Interviewer: What is the starting design, and how does it sit? The target is a Gfo/Idh/MocA-like oxidoreductase N-terminal domain-containing protein from unclassified Zetaproteobacteria.

Target sequence: MVIVDYANIVIIGLGNVGTSFLKRVIHCSDLGLRIVCVVEPNETKGKKLAQNHAIAVADLDDMIGFGVAVDLIFDLTGDKNVWHTLKSRLADSGNQHTELISQRAIKAMWNILTDEPAPGASPSSTMHHTTYIFDL

Starting binder: NDSSSLSSSEKKSKLVIGLIKLFILDKREEYAKKKLANSSSSEERKELKAWLKKIQKKKKKTYNKMKKAAN

Backbone model:
């Protein structure tokens, strides 16, 4: 029996934000961070990147079907309908293990995790950077 | 959920926190590079280059912490 103790991740949405996150996770793949699948219905650069790295592209039903094998779902769509659907589907499945993390949650962590403003920026520069990043 | 599971959970948490931090630093670096590409001020360019070096140093430190936690 081979049990690999790693963090199993799903990425929902591969627009600009999701694609940047995907690239970062791929770069960290040797550290025990694994992408179970990505969910992106549209033909985006991120979807192509996932396919080029042999990362499964799934629909939402297939993703939910992985159940507790998934540790974290990153919802990077910024779409409140997607967020509510994910919460509802996890609750209905009885999955008490998988954590759902939104763009808003990452944005809220920004100041805590990095704590440096841009050079010469106004007192609100960190808020400014966070807005730029998730508007890109 | 024995003590082994708790240690595994702590390891995963450190890796996820580091992942999010690296992602944020990636985006901050992207912003700084765009500002540098559009800057003609010698003073601003000097400040942006210093900021980029600091971002890159933090990325290396964060990655190394994750690498240690993964082992």
């Amino acid at each position: 029996m081979v049990i690999v103790d790693y963090a199993n991740i799903v990425i929902i949405g591969l627009g600009n934000v999701g694609t940047s996150f995907l690239k970062r996770v791929i770069h960290c793949s040797d550290l025990g961070l694994r992408i179970v699948c990505v969910v992106e219905p549209n033909e985006t650069k991120g979807k192509k990147l996932a396919q080029n790295h042999a990362i499964a592209v799934a629909d939402l039903d297939d993703m939910i079907g992985f159940g507790v094998a998934v540790d974290l779902i990153f919802d990077l769509t910024g779409d409140k309908n997607v967020w509510h659907t994910l919460k509802s589907r996890l609750a209905d499945s009885g999955n008490q293990h998988t954590e759902l993390i939104s763009q808003r949650a990452i944005k809220a962590m920004w100041n805590i995790l990095t704590d440096e403003p841009a050079p010469g920026a106004s007192p609100s520069s960190t808020m400014h950077h966070t807005t730029y990043i998730f508007d890109l | 959920n024995d003590s082994s599971s708790l240690s595994s959970s702590e390891k995963k948490s450190k890796l996820v926190i580091g992942l999010i931090k690296l992602f944020i630093l990636d985006k901050r670096e992207e912003y700084a590079k765009k500002k540098l590409a559009n800057s003609s001020s010698s003073e601003e360019r000097k400040e942006l280059k210093a900021w980029l070096k600091k971002i890159q140093k933090k990325k290396k430190k964060t990655y190394n912490k994750m690498k240690k936690a993964a082992n």

Designer: It is a 71-residue minibinder with two helices. The first lies along a largely hydrophobic target surface that includes Phe21, Val25, Leu33, Phe74, Ile106, Trp110 and Phe134, with charged contacts around the edges. The second touches the target's Leu31 and the stretch from Thr114 to His129. Every structure and binding effect discussed here comes from computation, not measurement.

Interviewer: What happens with I20M/K54R?

Designer: The binder's Ile20 rests against the target's Phe74, Ile106 and Leu113, while its Lys54 grazes target Glu116. This mutant scores below the starting design, which remains the working design. Arg54 forms a salt bridge with Glu116, but Met20 keeps only Phe74. The lost hydrophobic contact may outweigh the new charge pair, though the edits are not separated.

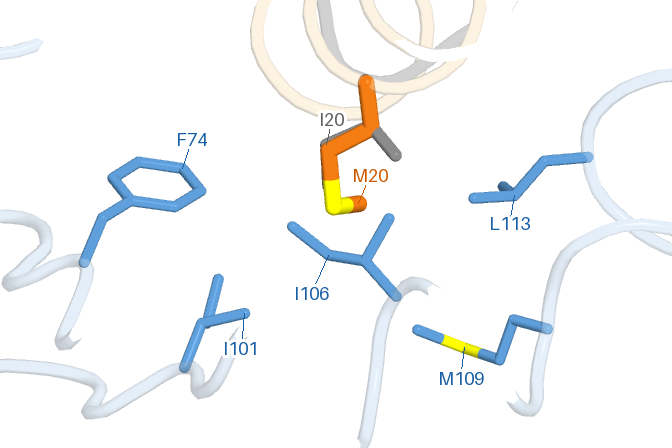
I20M near target Phe74, Ile106 and Leu113, with the old side chain gray, the new one orange and target residues blue, as in all the close-ups. In every panel, a dashed line is a polar contact in that particular model; only those that persist from model to model count as bonds in the text.

Interviewer: And K12E/L15I?

Designer: Binder Lys12 forms salt bridges with target Asp5 and Asp71 and touches Ala7; binder Leu15 meets target Leu31 and Leu33. Predicted affinity decreases sharply, and the mutant has no reliable placement. Glutamate beside those aspartates would plausibly be repelled, although the branched isoleucine could also contribute.

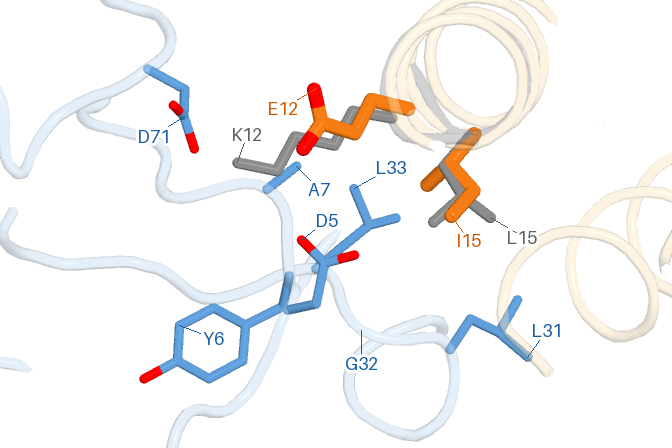
K12E/L15I laid onto the earlier design's pose, near target Asp5, Leu31, Leu33 and Asp71.

Interviewer: What about I24L?

Designer: The binder's Ile24 contacts the target's Ile106, Trp110 and Thr114. The edit is expected to enhance affinity, and it enters the working design. Leu24 keeps Ile106 and Trp110 and reaches Leu113 and Phe134 in place of Thr114. Leucine branches farther from the backbone, which probably fits this hydrophobic pocket better.

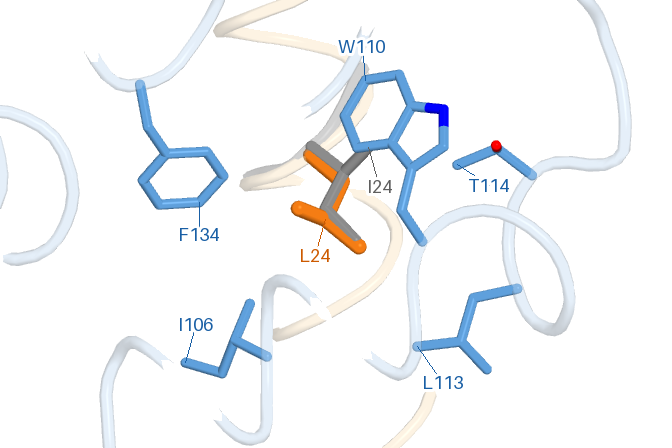
I24L among target Ile106, Trp110, Leu113, Thr114 and Phe134.

Interviewer: How does L19N/Y63W fare?

Designer: Binder Leu19 nestles among target Phe21, Arg24, Val25 and Leu33, and binder Tyr63 lies against target Cys28 and Leu31. The calculation strongly disfavors the pair and cannot settle on a bound arrangement. Asparagine would put a polar amide in greasy surroundings, a likely cost, but the larger tryptophan may matter too.

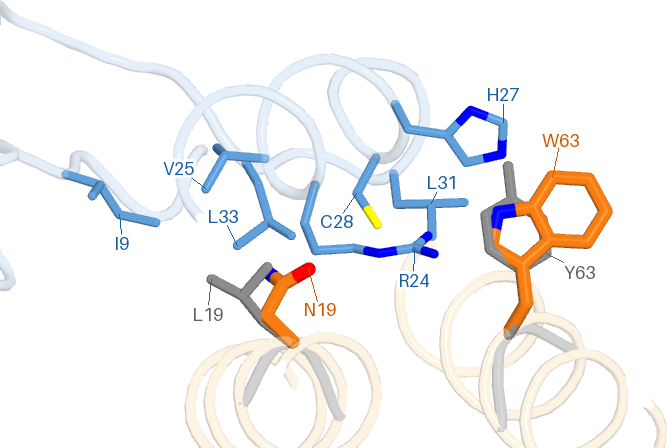
L19N/Y63W overlaid on the earlier pose, beside target Val25, Cys28, Leu31 and Leu33.

Interviewer: What does A32V do?

Designer: The binder's Ala32 has no lasting contact with the target. Predicted affinity is essentially unchanged, so alanine stays. Val32 makes no steady contact either, and the gains and losses elsewhere seem to balance.

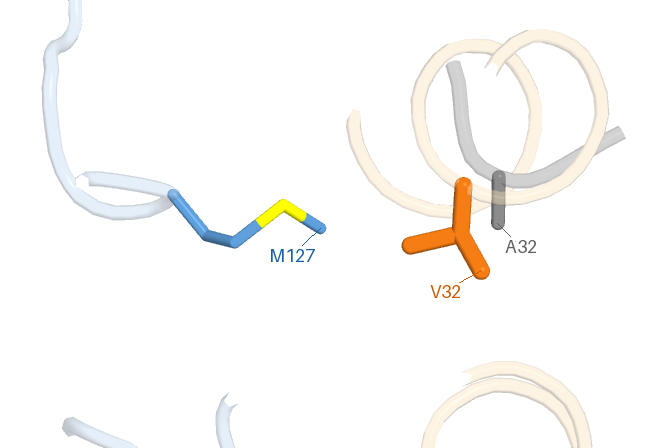
A32V with target Met127.

Interviewer: And L19F?

Designer: This replaces the binder leucine that touches target Phe21, Arg24, Val25 and Leu33. The mutant is a much poorer predicted binder. Phe19 loses Phe21 and picks up the target's Cys28 and Leu31. The ring apparently cannot sit where leucine does, so being hydrophobic is not enough here.

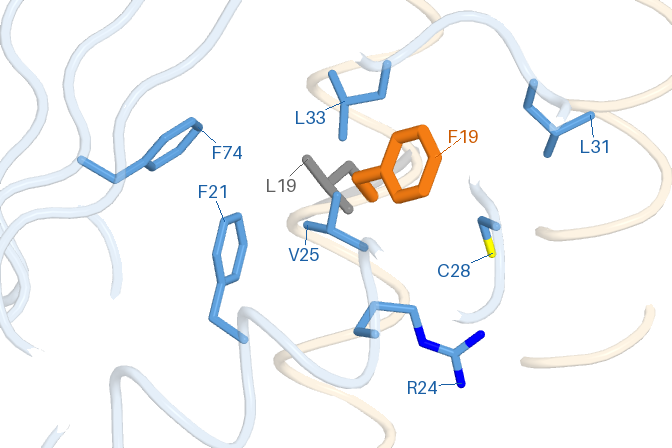
L19F among target Phe21, Arg24, Val25, Cys28, Leu31 and Leu33.

Interviewer: What comes of L19R/M66V?

Designer: Binder Leu19 occupies that same pocket, and binder Met66 leans on target Leu31. Together the edits are expected to reduce affinity greatly, and no dependable complex emerges. A long, charged arginine probably suits neither the nonpolar pocket nor the neighboring target Arg24. The valine's share is unknown.

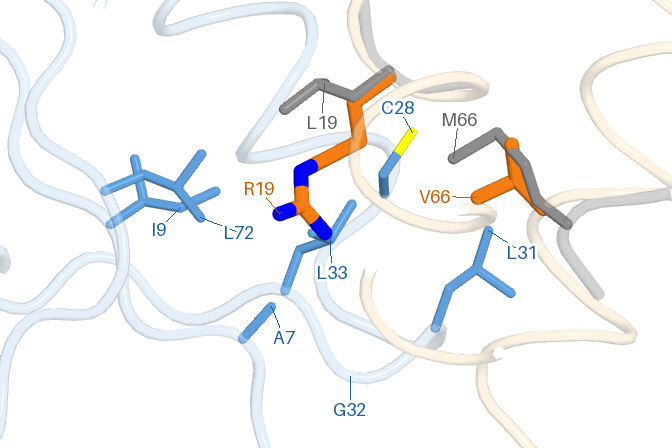
L19R/M66V superimposed on the earlier pose, near target Ile9, Cys28, Leu31 and Leu33.

Interviewer: How about F23I?

Designer: The binder's Phe23 touches the target's Ser20, Phe21, Ile106 and Phe134. The mutant scores far below the working design, and its position on the target is uncertain. Isoleucine is shorter and lacks a flat aromatic face, so it probably cannot span the space between the target's phenylalanines.

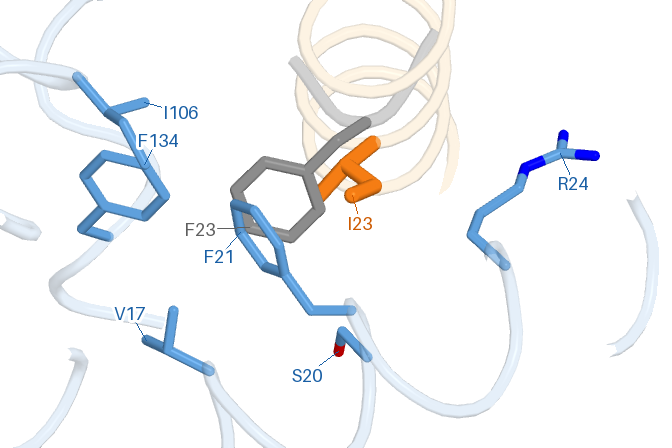
F23I near target Ser20, Phe21, Ile106 and Phe134.

Interviewer: What is the result for K12R/K27L?

Designer: Binder Lys12 pairs with target Asp5 and Asp71, touches Ala7 and hydrogen-bonds to the Tyr6 backbone. Binder Lys27 lies against target Ile133. Predicted affinity increases, and both edits are carried forward. Arg12 keeps the Asp71 salt bridge and rests on Tyr6 and Ala7, giving up Asp5. Leu27 adds target Phe134 to Ile133, and binder Lys11 and Leu15 now touch Tyr6. Leucine plausibly suits its nonpolar neighbors better than lysine, but this pair cannot assign the credit.

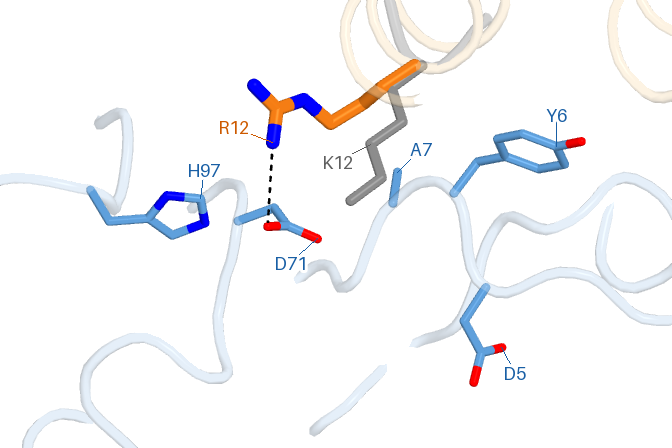
K12R near target Asp5, Tyr6, Ala7 and Asp71.

Interviewer: And K58H/M66L?

Designer: The binder's Lys58 makes salt bridges with target Asp115 and Glu116, while its Met66 touches target Leu31. The calculation disfavors this mutant, and it is set aside. Leu66 still meets Leu31, but His58 only brushes Glu116, and binder Lys54 loses its bridge to that residue too. Histidine is shorter and mostly neutral, so weaker charge pairing is a possible cause.

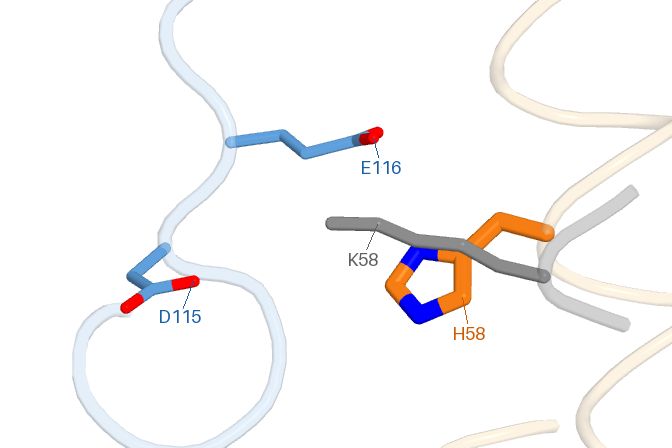
K58H beside target Asp115 and Glu116.

Interviewer: Where does L19N/L27F land?

Designer: Binder Leu19 sits in the pocket by target Phe21 and Val25; binder Leu27 touches target Ile133 and Phe134. Predicted affinity falls steeply, with no trustworthy binding geometry. Asparagine at 19 is shared with an earlier mutant that behaved alike, making it the likelier cause and leaving Phe27 hard to judge.

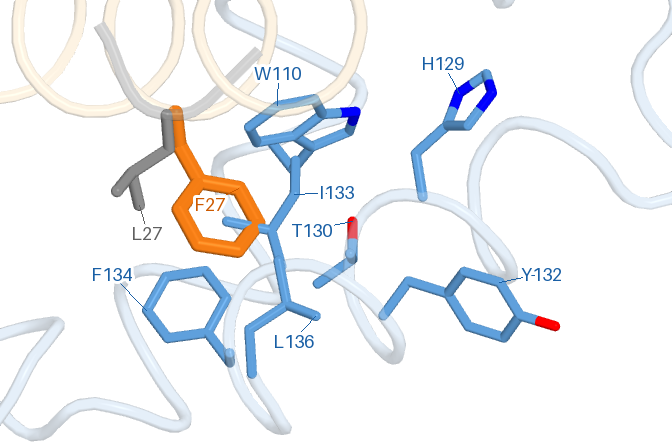
L27F, with the mutant laid onto the earlier pose, near target Trp110, Ile133 and Phe134.

Interviewer: What about S13V/A69V?

Designer: Neither Ser13 nor Ala69 of the binder keeps a steady hold on the target. The mutant is a better predicted binder and becomes the working design. Neither valine makes a stable target contact, and binder Lys54 and Lys58 lose their salt bridges to target Glu116. The contacts do not explain the gain, but it suggests those bridges are dispensable.

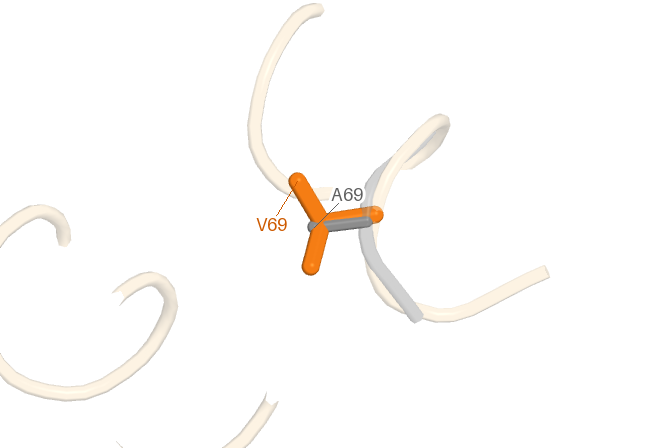
A69V, with no target residue close enough to be drawn.

Interviewer: How does L19R/L24N do?

Designer: Binder Leu19 fills its pocket by target Phe21, and binder Leu24 contacts target Ile106, Trp110, Leu113, Thr114 and Phe134. This combination scores far below the working design and cannot be placed with confidence. Both edits put polar groups into hydrophobic sites, and either might be enough to disrupt the fit.

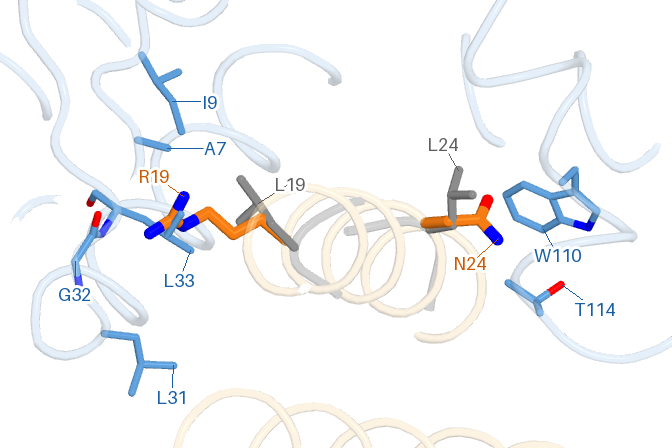
L19R/L24N set onto the earlier pose, near target Leu31, Leu33, Trp110 and Thr114.

Interviewer: And S8P/R12K?

Designer: The binder's Ser8 just skims target Tyr6. Its Arg12 touches target Tyr6 and Ala7, hydrogen-bonds to the Tyr6 backbone and pairs with Asp71. The mutant scores about level with the working design, which stays as it is. Pro8 is similarly peripheral, and Lys12 loses the hydrogen bond but keeps the salt bridge. Either positive residue seems to serve, hinting that Leu27 mattered more in K12R/K27L.

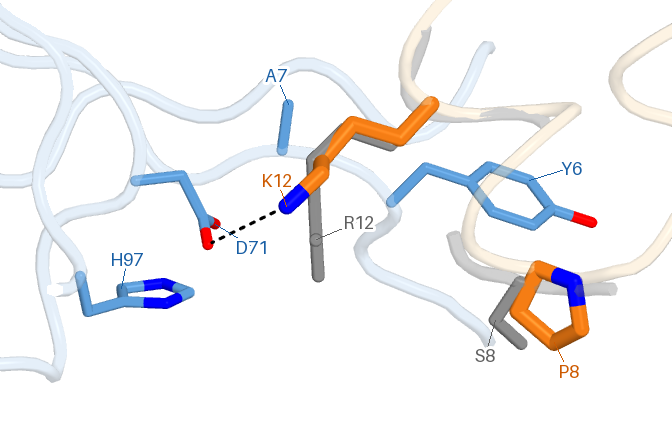
S8P/R12K near target Tyr6, Ala7 and Asp71.

Interviewer: What happens with D26E/L27S?

Designer: Binder Asp26 forms a salt bridge with target Arg24, and binder Leu27 lies on target Ile133 and Phe134. The edits are expected to reduce affinity and are not kept. Glu26 preserves the bridge. Ser27 touches target Trp110 and Ile133 and hydrogen-bonds to the Ile133 backbone, but loses Phe134. That bond may not repay the lost hydrophobic surface, though the glutamate could play a part.

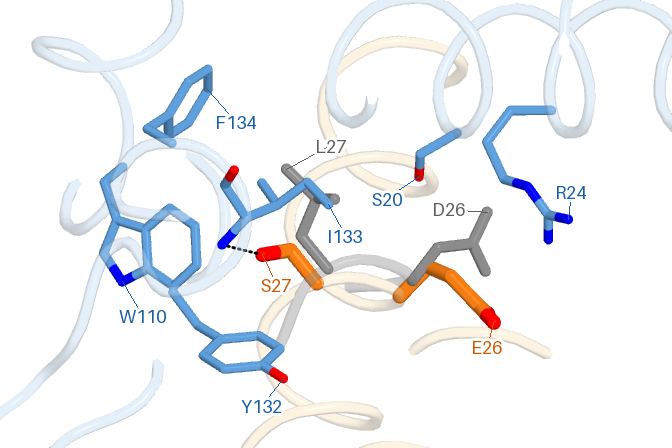
D26E/L27S near target Arg24, Trp110, Ile133 and Phe134.

Interviewer: And L19F/L25F?

Designer: Binder Leu19 contacts target Phe21, Arg24, Val25 and Leu33, while binder Leu25 touches target Thr114. The pair is heavily disfavored by the calculation. Phe25 keeps Thr114, but Phe19 again loses Phe21 and reaches toward target Cys28. Since L19F alone carries a large predicted penalty, it probably accounts for this one.

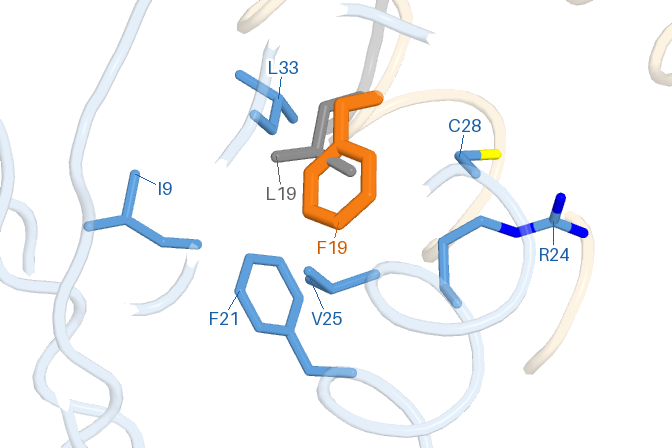
L19F among target Phe21, Arg24, Val25, Cys28 and Leu33.

Interviewer: Which design is best overall?

Designer: The one carrying K12R/S13V/I24L/K27L/A69V. It is a far better predicted binder than the start, and its interface is modelled with confidence.

Final binder: NDSSSLSSSEKRVKLVIGLIKLFLLDLREEYAKKKLANSSSSEERKELKAWLKKIQKKKKKTYNKMKKVAN

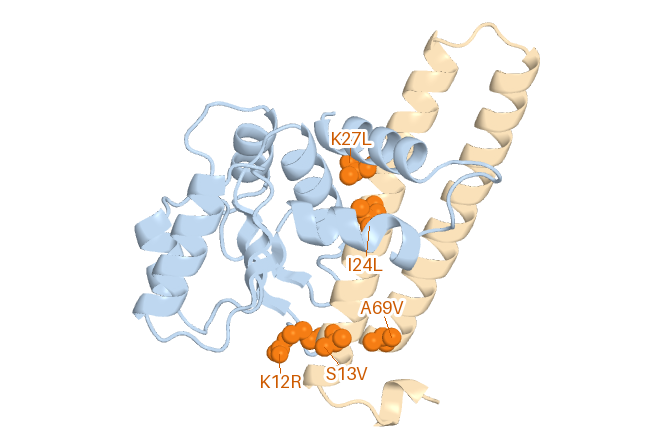
The whole final complex, with the target pale blue, the binder pale orange and side chains that differ from the start as orange spheres.

Interviewer: So what does this target want from a binder?

Designer: The predictions favor closely fitted hydrophobic side chains along the first helix. Binder position 19 prefers leucine against target Phe21, Val25 and Leu33. Position 23 prefers phenylalanine, reaching target Phe21 and Phe134, and position 24 prefers leucine to isoleucine beside target Ile106, Trp110 and Leu113. With less certainty, since the evidence comes from paired edits, they favor isoleucine at 20 by target Phe74 and leucine at 27 by target Ile133 and Phe134.

At the edges, the favored design has a positive residue at 12 facing target Asp71 and an acidic one at 26 facing target Arg24, while binder Tyr63 and Met66 cover target Leu31. The valines at 13 and 69 are favored together, for no evident interface reason.

The clearest things to avoid, on these predictions, are phenylalanine at 19 and isoleucine at 23. Polar or charged residues at 19, asparagine at 24, serine at 27 and a negative charge at 12 appear only in disfavored pairs. An extra salt bridge or hydrogen bond does not appear to make up for a poorer hydrophobic fit.